Scientist: The target is a bacterial dihydrofolate reductase, the enzyme that reduces dihydrofolate to tetrahydrofolate.

Target sequence: MTQISSTKIDLVVACDLNRGIGKENGLPWRLPGDMKHFRELTSNVEDPAKRNAVLMGRKTWESIPTKFRPLPNRTNVVLTRNTAYQLDSTVLKATSIDSAIEQLAALQIEKYFIIGGAHLYEQAVNHPSCNFLYLTQIDERFECDVFFPNFEPLFTLISTSKTFDENGIRFCFKKFQRNHQE

Starting minibinder: MDKIARYAYYDHFRGPDGEPTKESYKELVEFYNENKDEMDEDEREFFLILIKYSKKLLEEREQ

In silico complex, binder last:
């Protein structure tokens, strides 16, 4: 029997005007306001007895220097098909989004955030549990070689923040909701 | 530097409420000064921006 989960997953991303999310030699932008937004969005809970989970691919996990991981005050989950991949006991390892949700069900998790990379974003936008996309829209075109999926046919824009300007770069925060499929 | 690494650095150098403190700011500046010679230009620019941003927030809280 396939168990239908009521758990929803949300995506968090910052991208340029071409859906660019990164470059292997570093991001072309440095926006403290987006960093603050990411921390607040992924850390804040309505129920103080709960925590949020942040789900990430192995390469994204490895990009964080050892001293600065896991991300504090959030349950960190690393998605990898390599079952022998070694992780500290405080970090969950899962082979898929579904298996991550199953492991987290016994914990007091309020929200599940997909935070990257590109391969995981592709899985998440097509996942039945996909709900919100929190997108920081950077109002510039940069040289990126990693991109967020072509999401716009799948989502409806719910809200847009005011425009911020940091270091000559304009950006805003957008919230989308995944369209129903029948 | 990946965006998630940047978020991790940002998060580390904050007080419990998510705002910089005199202590977290000192730690950030010391980390930069101790490591800047081993950083590439992208990393140095990131930390200088984070330092400037954190200092601005500390000064605003004292106003």
């Amino acid at each position: 029997m396939t168990q239908i989960s009521s758990t929803k997953i949300d995506l968090v991303v910052a991208c340029d005007l071409n859906r660019g999310i990164g470059k292997e030699n570093g991001l072309p932008w440095r926006l403290p306001g987006d960093m603050k937004h990411f921390r607040e969005l992924t850390s804040n809970v309505e129920d103080p007895a709960k925590r949020n989970a942040v789900l990430m691919g192995r390469k994204t996990w490895e990009s964080i220097p050892t001293k600065f991981r896991p991300l504090p005050n959030r349950t960190n989950v690393v998605l990898t098909r390599n079952t022998a991949y070694q992780l500290d006991s405080t970090v969950l390892k899962a082979t898929s989004i579904d298996s991550a949700i199953e492991q987290l069900a016994a914990l007091q998790i309020e929200k599940y955030f997909i935070i990257g990379g590109a391969h995981l974003y592709e899985q998440a936008v097509n996942h039945p549990s996909c709900n919100f996309l929190y997108l920081t829209q950077i109002d510039e075109r940069f040289e990126c070689d990693v991109f967020f999926p072509n999401f716009e046919p799948l989502f409806t824009l719910i809200s847009t923040s005011k425009t911020f300007d940091e270091n000559g770069i304009r950006f805003c925060f957008k919230k989308f909701q995944r369209n129903h499929q029948e | 530097m990946d965006k998630i690494a940047r978020y991790a650095y940002y998060d580390h150098f904050r007080g419990p409420d998510g705002e910089p403190t005199k202590e977290s700011y000192k730690e950030l500046v010391e980390f930069y000064n101790e490591n800047k010679d081993e950083m590439d230009e992208d990393e140095r620019e990131f930390f200088l921006i984070l330092i400037k941003y954190s200092k601005k927030l500390l000064e605003e809280r004292e106003q």

Where does the binder sit?

Colleague: Against the target's helical residues from P32 to R39, with T60 and S63, and loop residues including L27, W29, R30, P65, F68 and R74. The binder's first helix makes most of the contacts, while its third lies by the target's R30 and P32. All structures and effects here are computed, not measured by experiment.

Scientist: Does K3Q in the binder's first helix cost us anything in binding?

Colleague: No, it is predicted to gain binding. The lysine lies against the target's L27 and hydrogen bonds to Y121. Glutamine keeps the L27 contact and bonds to W29 and D34 instead, though the binder's M1 loses a backbone hydrogen bond to L27. A neutral amide, able to both donate and accept hydrogen bonds, may suit this pocket better. This mutant becomes the running best.

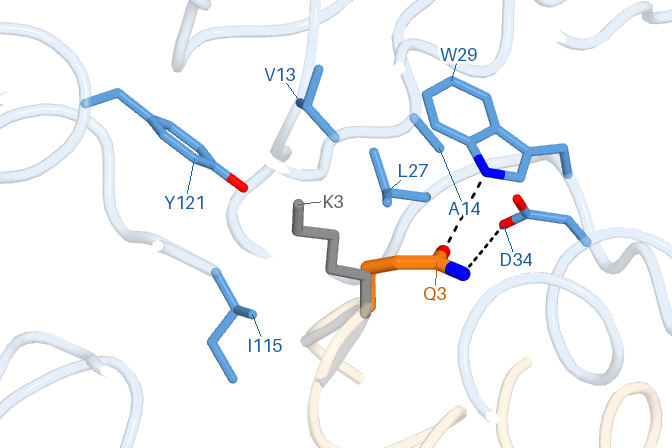
K3Q, with the old side chain gray, the new one orange and target residues blue, including L27, W29, D34 and Y121. Only one of the repeated predictions is pictured each time, with dashes for its possible hydrogen bonds; the text counts only contacts that most of the models share.

Scientist: How would binding shift if the binder took on I4V, R6Q and I49V?

Colleague: The prediction is that it would strengthen. In the first helix, V4 keeps the target's T60, I64 and I115 but gives up F38. Q6 retains arginine's hydrogen bond to the W29 backbone, trades L27 for M35, and removes a positive charge near the target's R30. In the third helix, V49 keeps R30 and P32 but loses N167. M1 also regains its backbone bond. Less charge repulsion could help, but no substitution can take the credit alone. All three enter the running best.

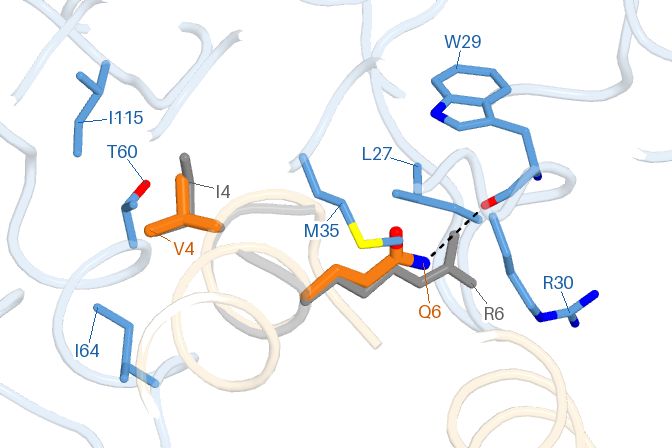
I4V and R6Q, with target residues including W29, R30, M35, T60, I64 and I115.

Scientist: What consequence do Q3M, D42S and F46W have?

Colleague: Predicted binding becomes weaker. M3 touches the target's F38 in place of L27 and cannot make glutamine's hydrogen bond to W29. In the third helix, S42 loses aspartate's salt bridge to R30, while W46 adds contacts with L31 and P32. The binder's Y7 also loses its hydrogen bond to D34. The extra nonpolar contact apparently fails to repay the polar losses, so the running best stands.

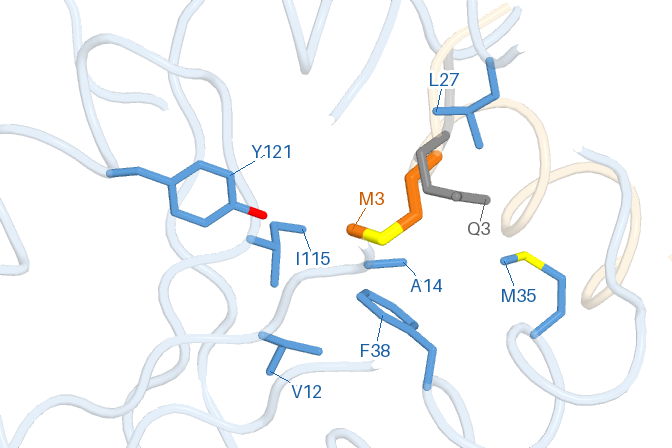
Q3M, with target residues including L27, M35 and F38.

Scientist: True or false: E45K, in the third helix, strengthens binding.

Colleague: False; predicted binding is essentially unchanged. Lysine still rests against the target's R30, but a salt bridge gives way to neighboring like charges. The contacts don't explain why that costs so little. We keep E45.

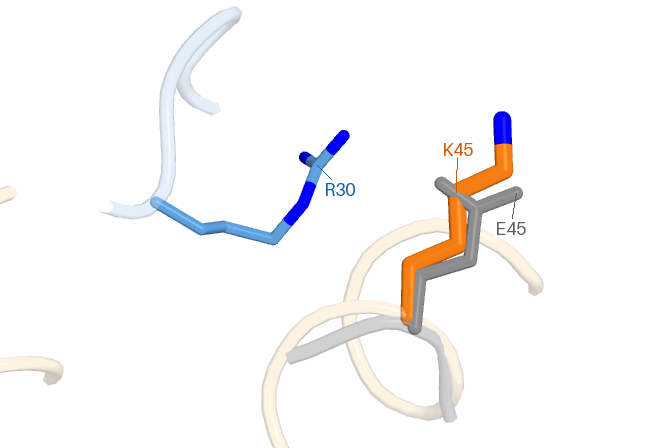
E45K beside the target's R30.

Scientist: True or false: with Y53M, the binder no longer binds as well as the running best.

Colleague: True, it is predicted to bind less well. Both side chains reach from the third helix to the target's P32, but a flat aromatic ring may fit against proline better than a flexible chain. Elsewhere, the binder's E19 loses its salt bridge to K36 and V49 leaves R30, despite a new hydrogen bond from the G15 backbone to R39. Y53 stays.

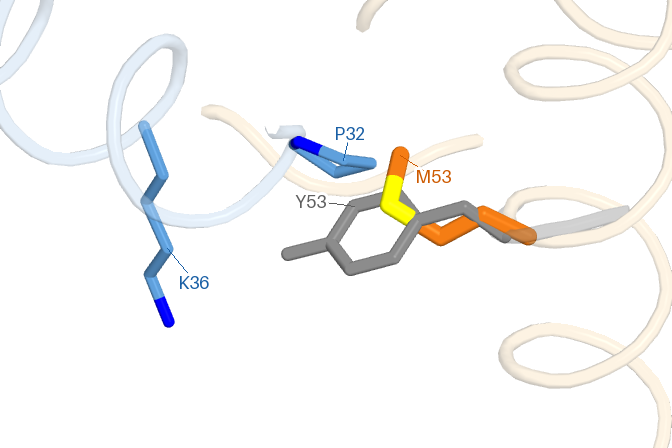
Y53M with the target's P32 and K36.

Scientist: Do Q6R, H12L and D42E cost us anything?

Colleague: Yes, a great deal of predicted binding is lost. R6 recovers its contacts with the target's L27 but leaves M35 and brings positive charge back near R30. E42, although still acidic, loses the salt bridge to R30. L12, in the first helix, touches F68 as histidine does. A less favorable charge balance around R30 is a plausible cause, though the substitutions aren't separated and E45K is tolerated there. None is kept.

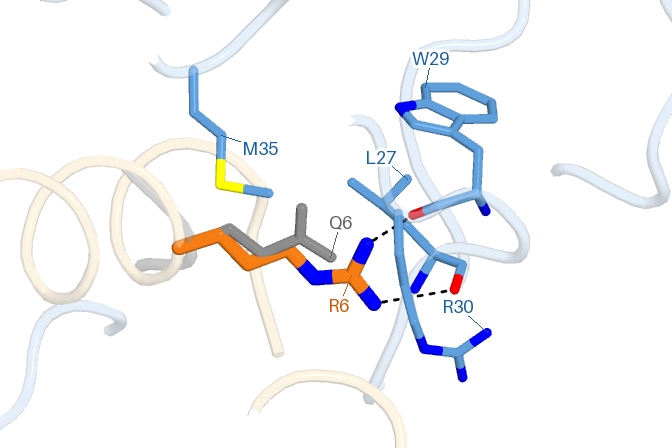
Q6R with the target's L27, W29, R30 and M35.

Scientist: How would binding shift with Y9F?

Colleague: By the prediction, it would probably not shift. Either ring extends from the first helix onto the target's P65 and F68, suggesting that the hydroxyl adds little. The running best retains Y9.

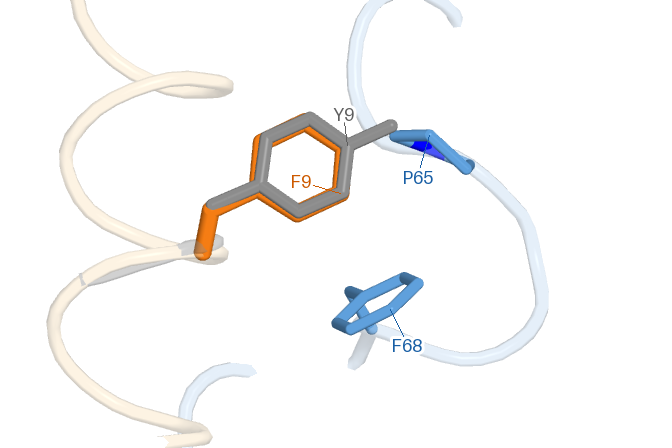
Y9F with the target's P65 and F68.

Scientist: What consequence does D17N have?

Colleague: None to speak of; computed binding is unchanged. This binder loop position only grazes the target's R39 as either residue, so removing the charge breaks no salt bridge. D17 remains.

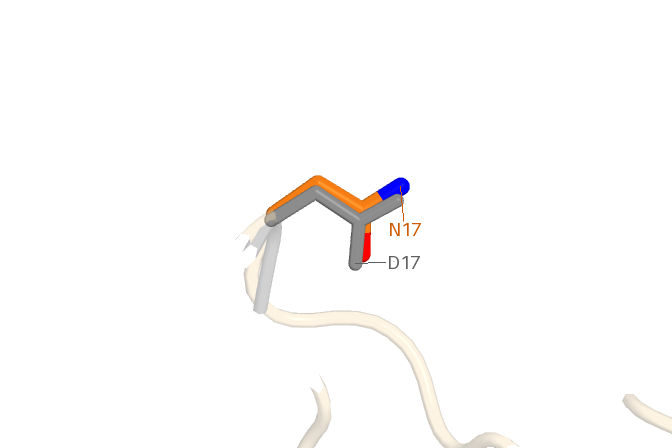
D17N, with no target residue close enough to be drawn.

Scientist: True or false: F31H, in the second helix, strengthens binding.

Colleague: False; modelled binding stays about the same. Histidine preserves phenylalanine's contact with the target's F68, so a smaller, more polar ring seems adequate. We stay with F31.

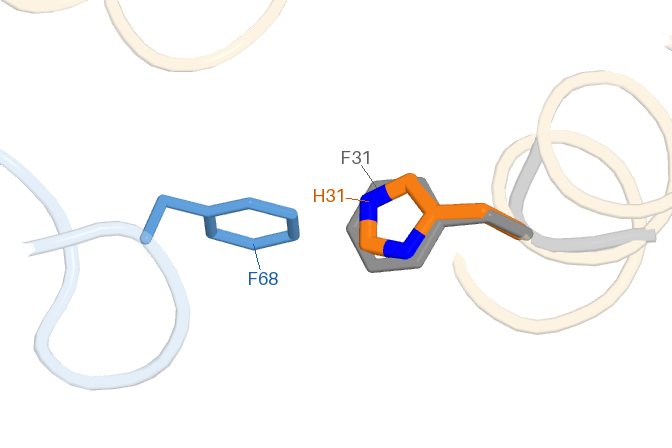
F31H beside the target's F68.

Scientist: True or false: with P16Q, the binder no longer binds as well as the running best.

Colleague: False; it is expected to bind about as well. Proline and glutamine both sit in a binder loop at the fringe of the target's R39, with little contact to gain or lose. The running best is unchanged.

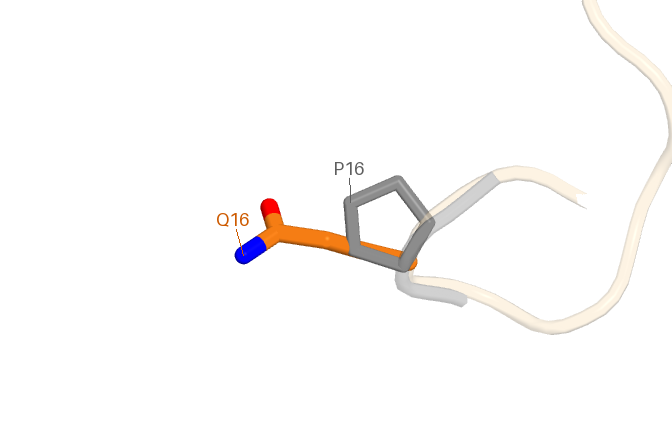
P16Q, with no target residue near enough to be shown.

Scientist: Do D11W, R14W and Y53Q cost us anything?

Colleague: Yes, predicted binding falls sharply, and the binder can't be placed reliably, so its new contacts are unknown. In the running best, D11 in the first helix touches the target's P72 and forms salt bridges with R39 and R74, which tryptophan cannot do. The loop residue R14 only brushes R39, and Y53 covers P32. Losing the acid between the arginines is a reasonable suspect, but Y53M shows that position 53 is sensitive too. The mutant is set aside.

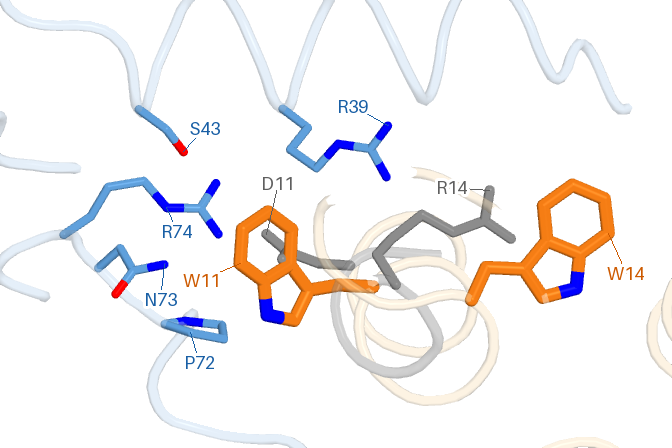
D11W and R14W, with target residues including R39, P72 and R74.

Scientist: How would binding shift with Y7L?

Colleague: It would likely weaken, according to the prediction. From the first helix, tyrosine hydrogen bonds to the target's D34 and lies against M35 and F38. Leucine keeps only F38, and the binder's Q3 loses its bond to W29. The position seems to need the ring's reach, its hydroxyl or both. Y7 stays.

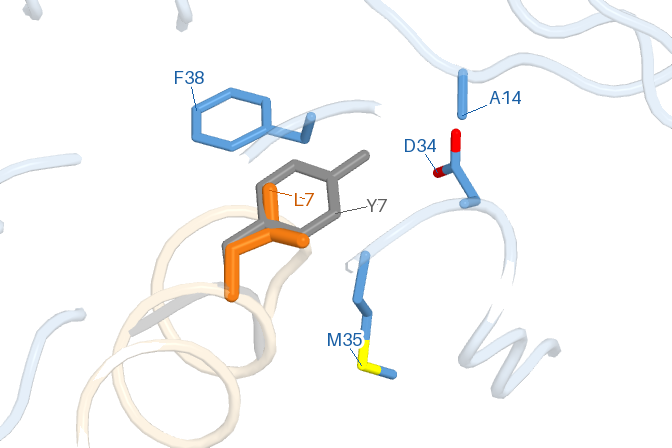
Y7L with the target's A14, D34, M35 and F38.

Scientist: What consequence does D2S have?

Colleague: Predicted binding is essentially unchanged. Just ahead of the first helix, aspartate rests against the target's S63, and serine hydrogen bonds to it instead. Either small polar residue appears to serve, and we keep D2.

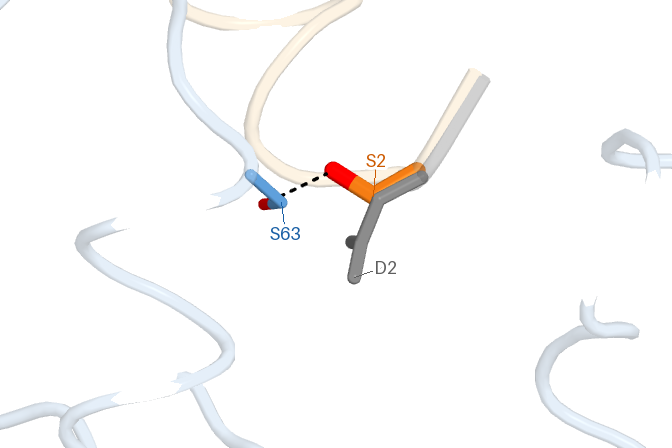
D2S beside the target's S63.

Scientist: True or false: Y10L, F31L and E45N together strengthen binding.

Colleague: False; predicted binding gets much weaker. In the first helix, L10 keeps the target's M35 but loses K36. L31 largely withdraws from F68, and N45 loses the salt bridge and most contact with R30. The binder's Q3 also moves from W29 to the backbone of A14 and I21. Since E45K is tolerated, the lost rings look more suspect than the lost salt bridge, but that is an inference. None is carried forward.

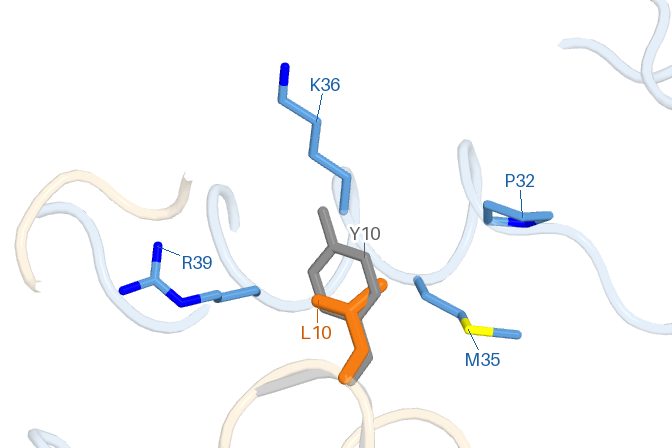
Y10L with the target's P32, M35, K36 and R39.

Scientist: True or false: with Y10G, the binder no longer binds as well as the running best.

Colleague: True, it is predicted to bind far less well. Tyrosine spans the target's M35 and K36, whereas glycine hardly reaches M35. The binder's D11 also loses its salt bridge to R39, and its R14 ends up near that same positive charge. Removing the ring probably leaves a gap, and glycine may loosen the helix. Y10 stays.

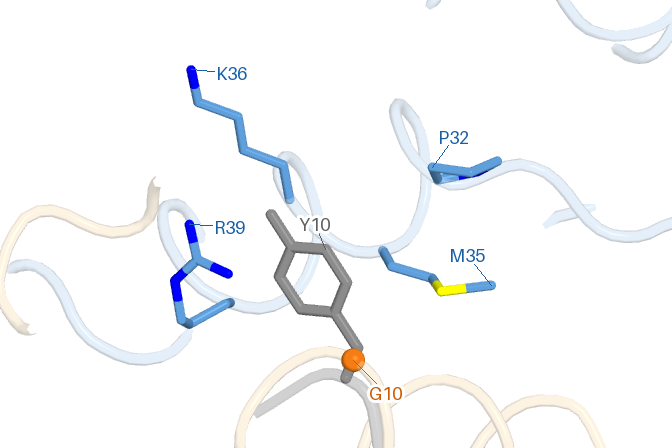
Y10G with the target's P32, M35, K36 and R39.

Scientist: Which design is best overall?

Colleague: The one carrying K3Q, I4V, R6Q and I49V. It is predicted to bind far better than the start, with a confidently modelled interface.

Final sequence: MDQVAQYAYYDHFRGPDGEPTKESYKELVEFYNENKDEMDEDEREFFLVLIKYSKKLLEEREQ

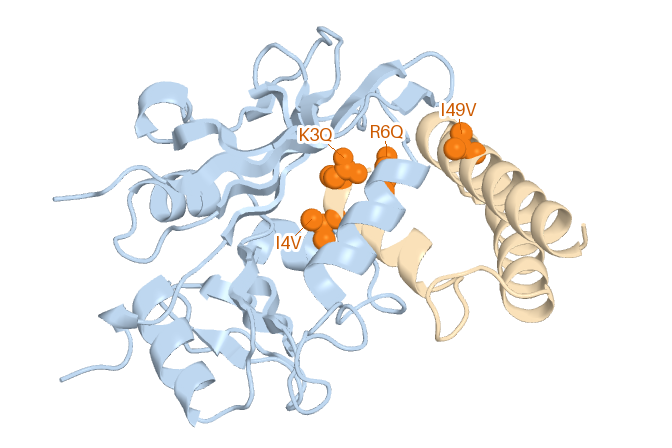
The final complex, with the target pale blue, the binder pale orange and side chains that differ from the start as orange spheres.

Scientist: So what does this target want from a binder?

Colleague: The predictions favor tyrosines at binder positions 7, 10 and 53: Y7 against the target's D34, M35 and F38, Y10 across M35 and K36, and Y53 on P32. They favor glutamine at position 3, near W29. With evidence only from combined substitutions, they also favor Q6, compact valines at 4 and 49, D11 between R39 and R74, and D42 beside R30.

The rings at binder positions 9 and 31, facing F68, allow some variation, as do positions 2, 16, 17 and 45. The predictions argue against replacing those three tyrosines with smaller or nonaromatic residues and, less certainly, against bulky nonpolar residues at 11 or restoring arginine at 6 while losing the D42 salt bridge.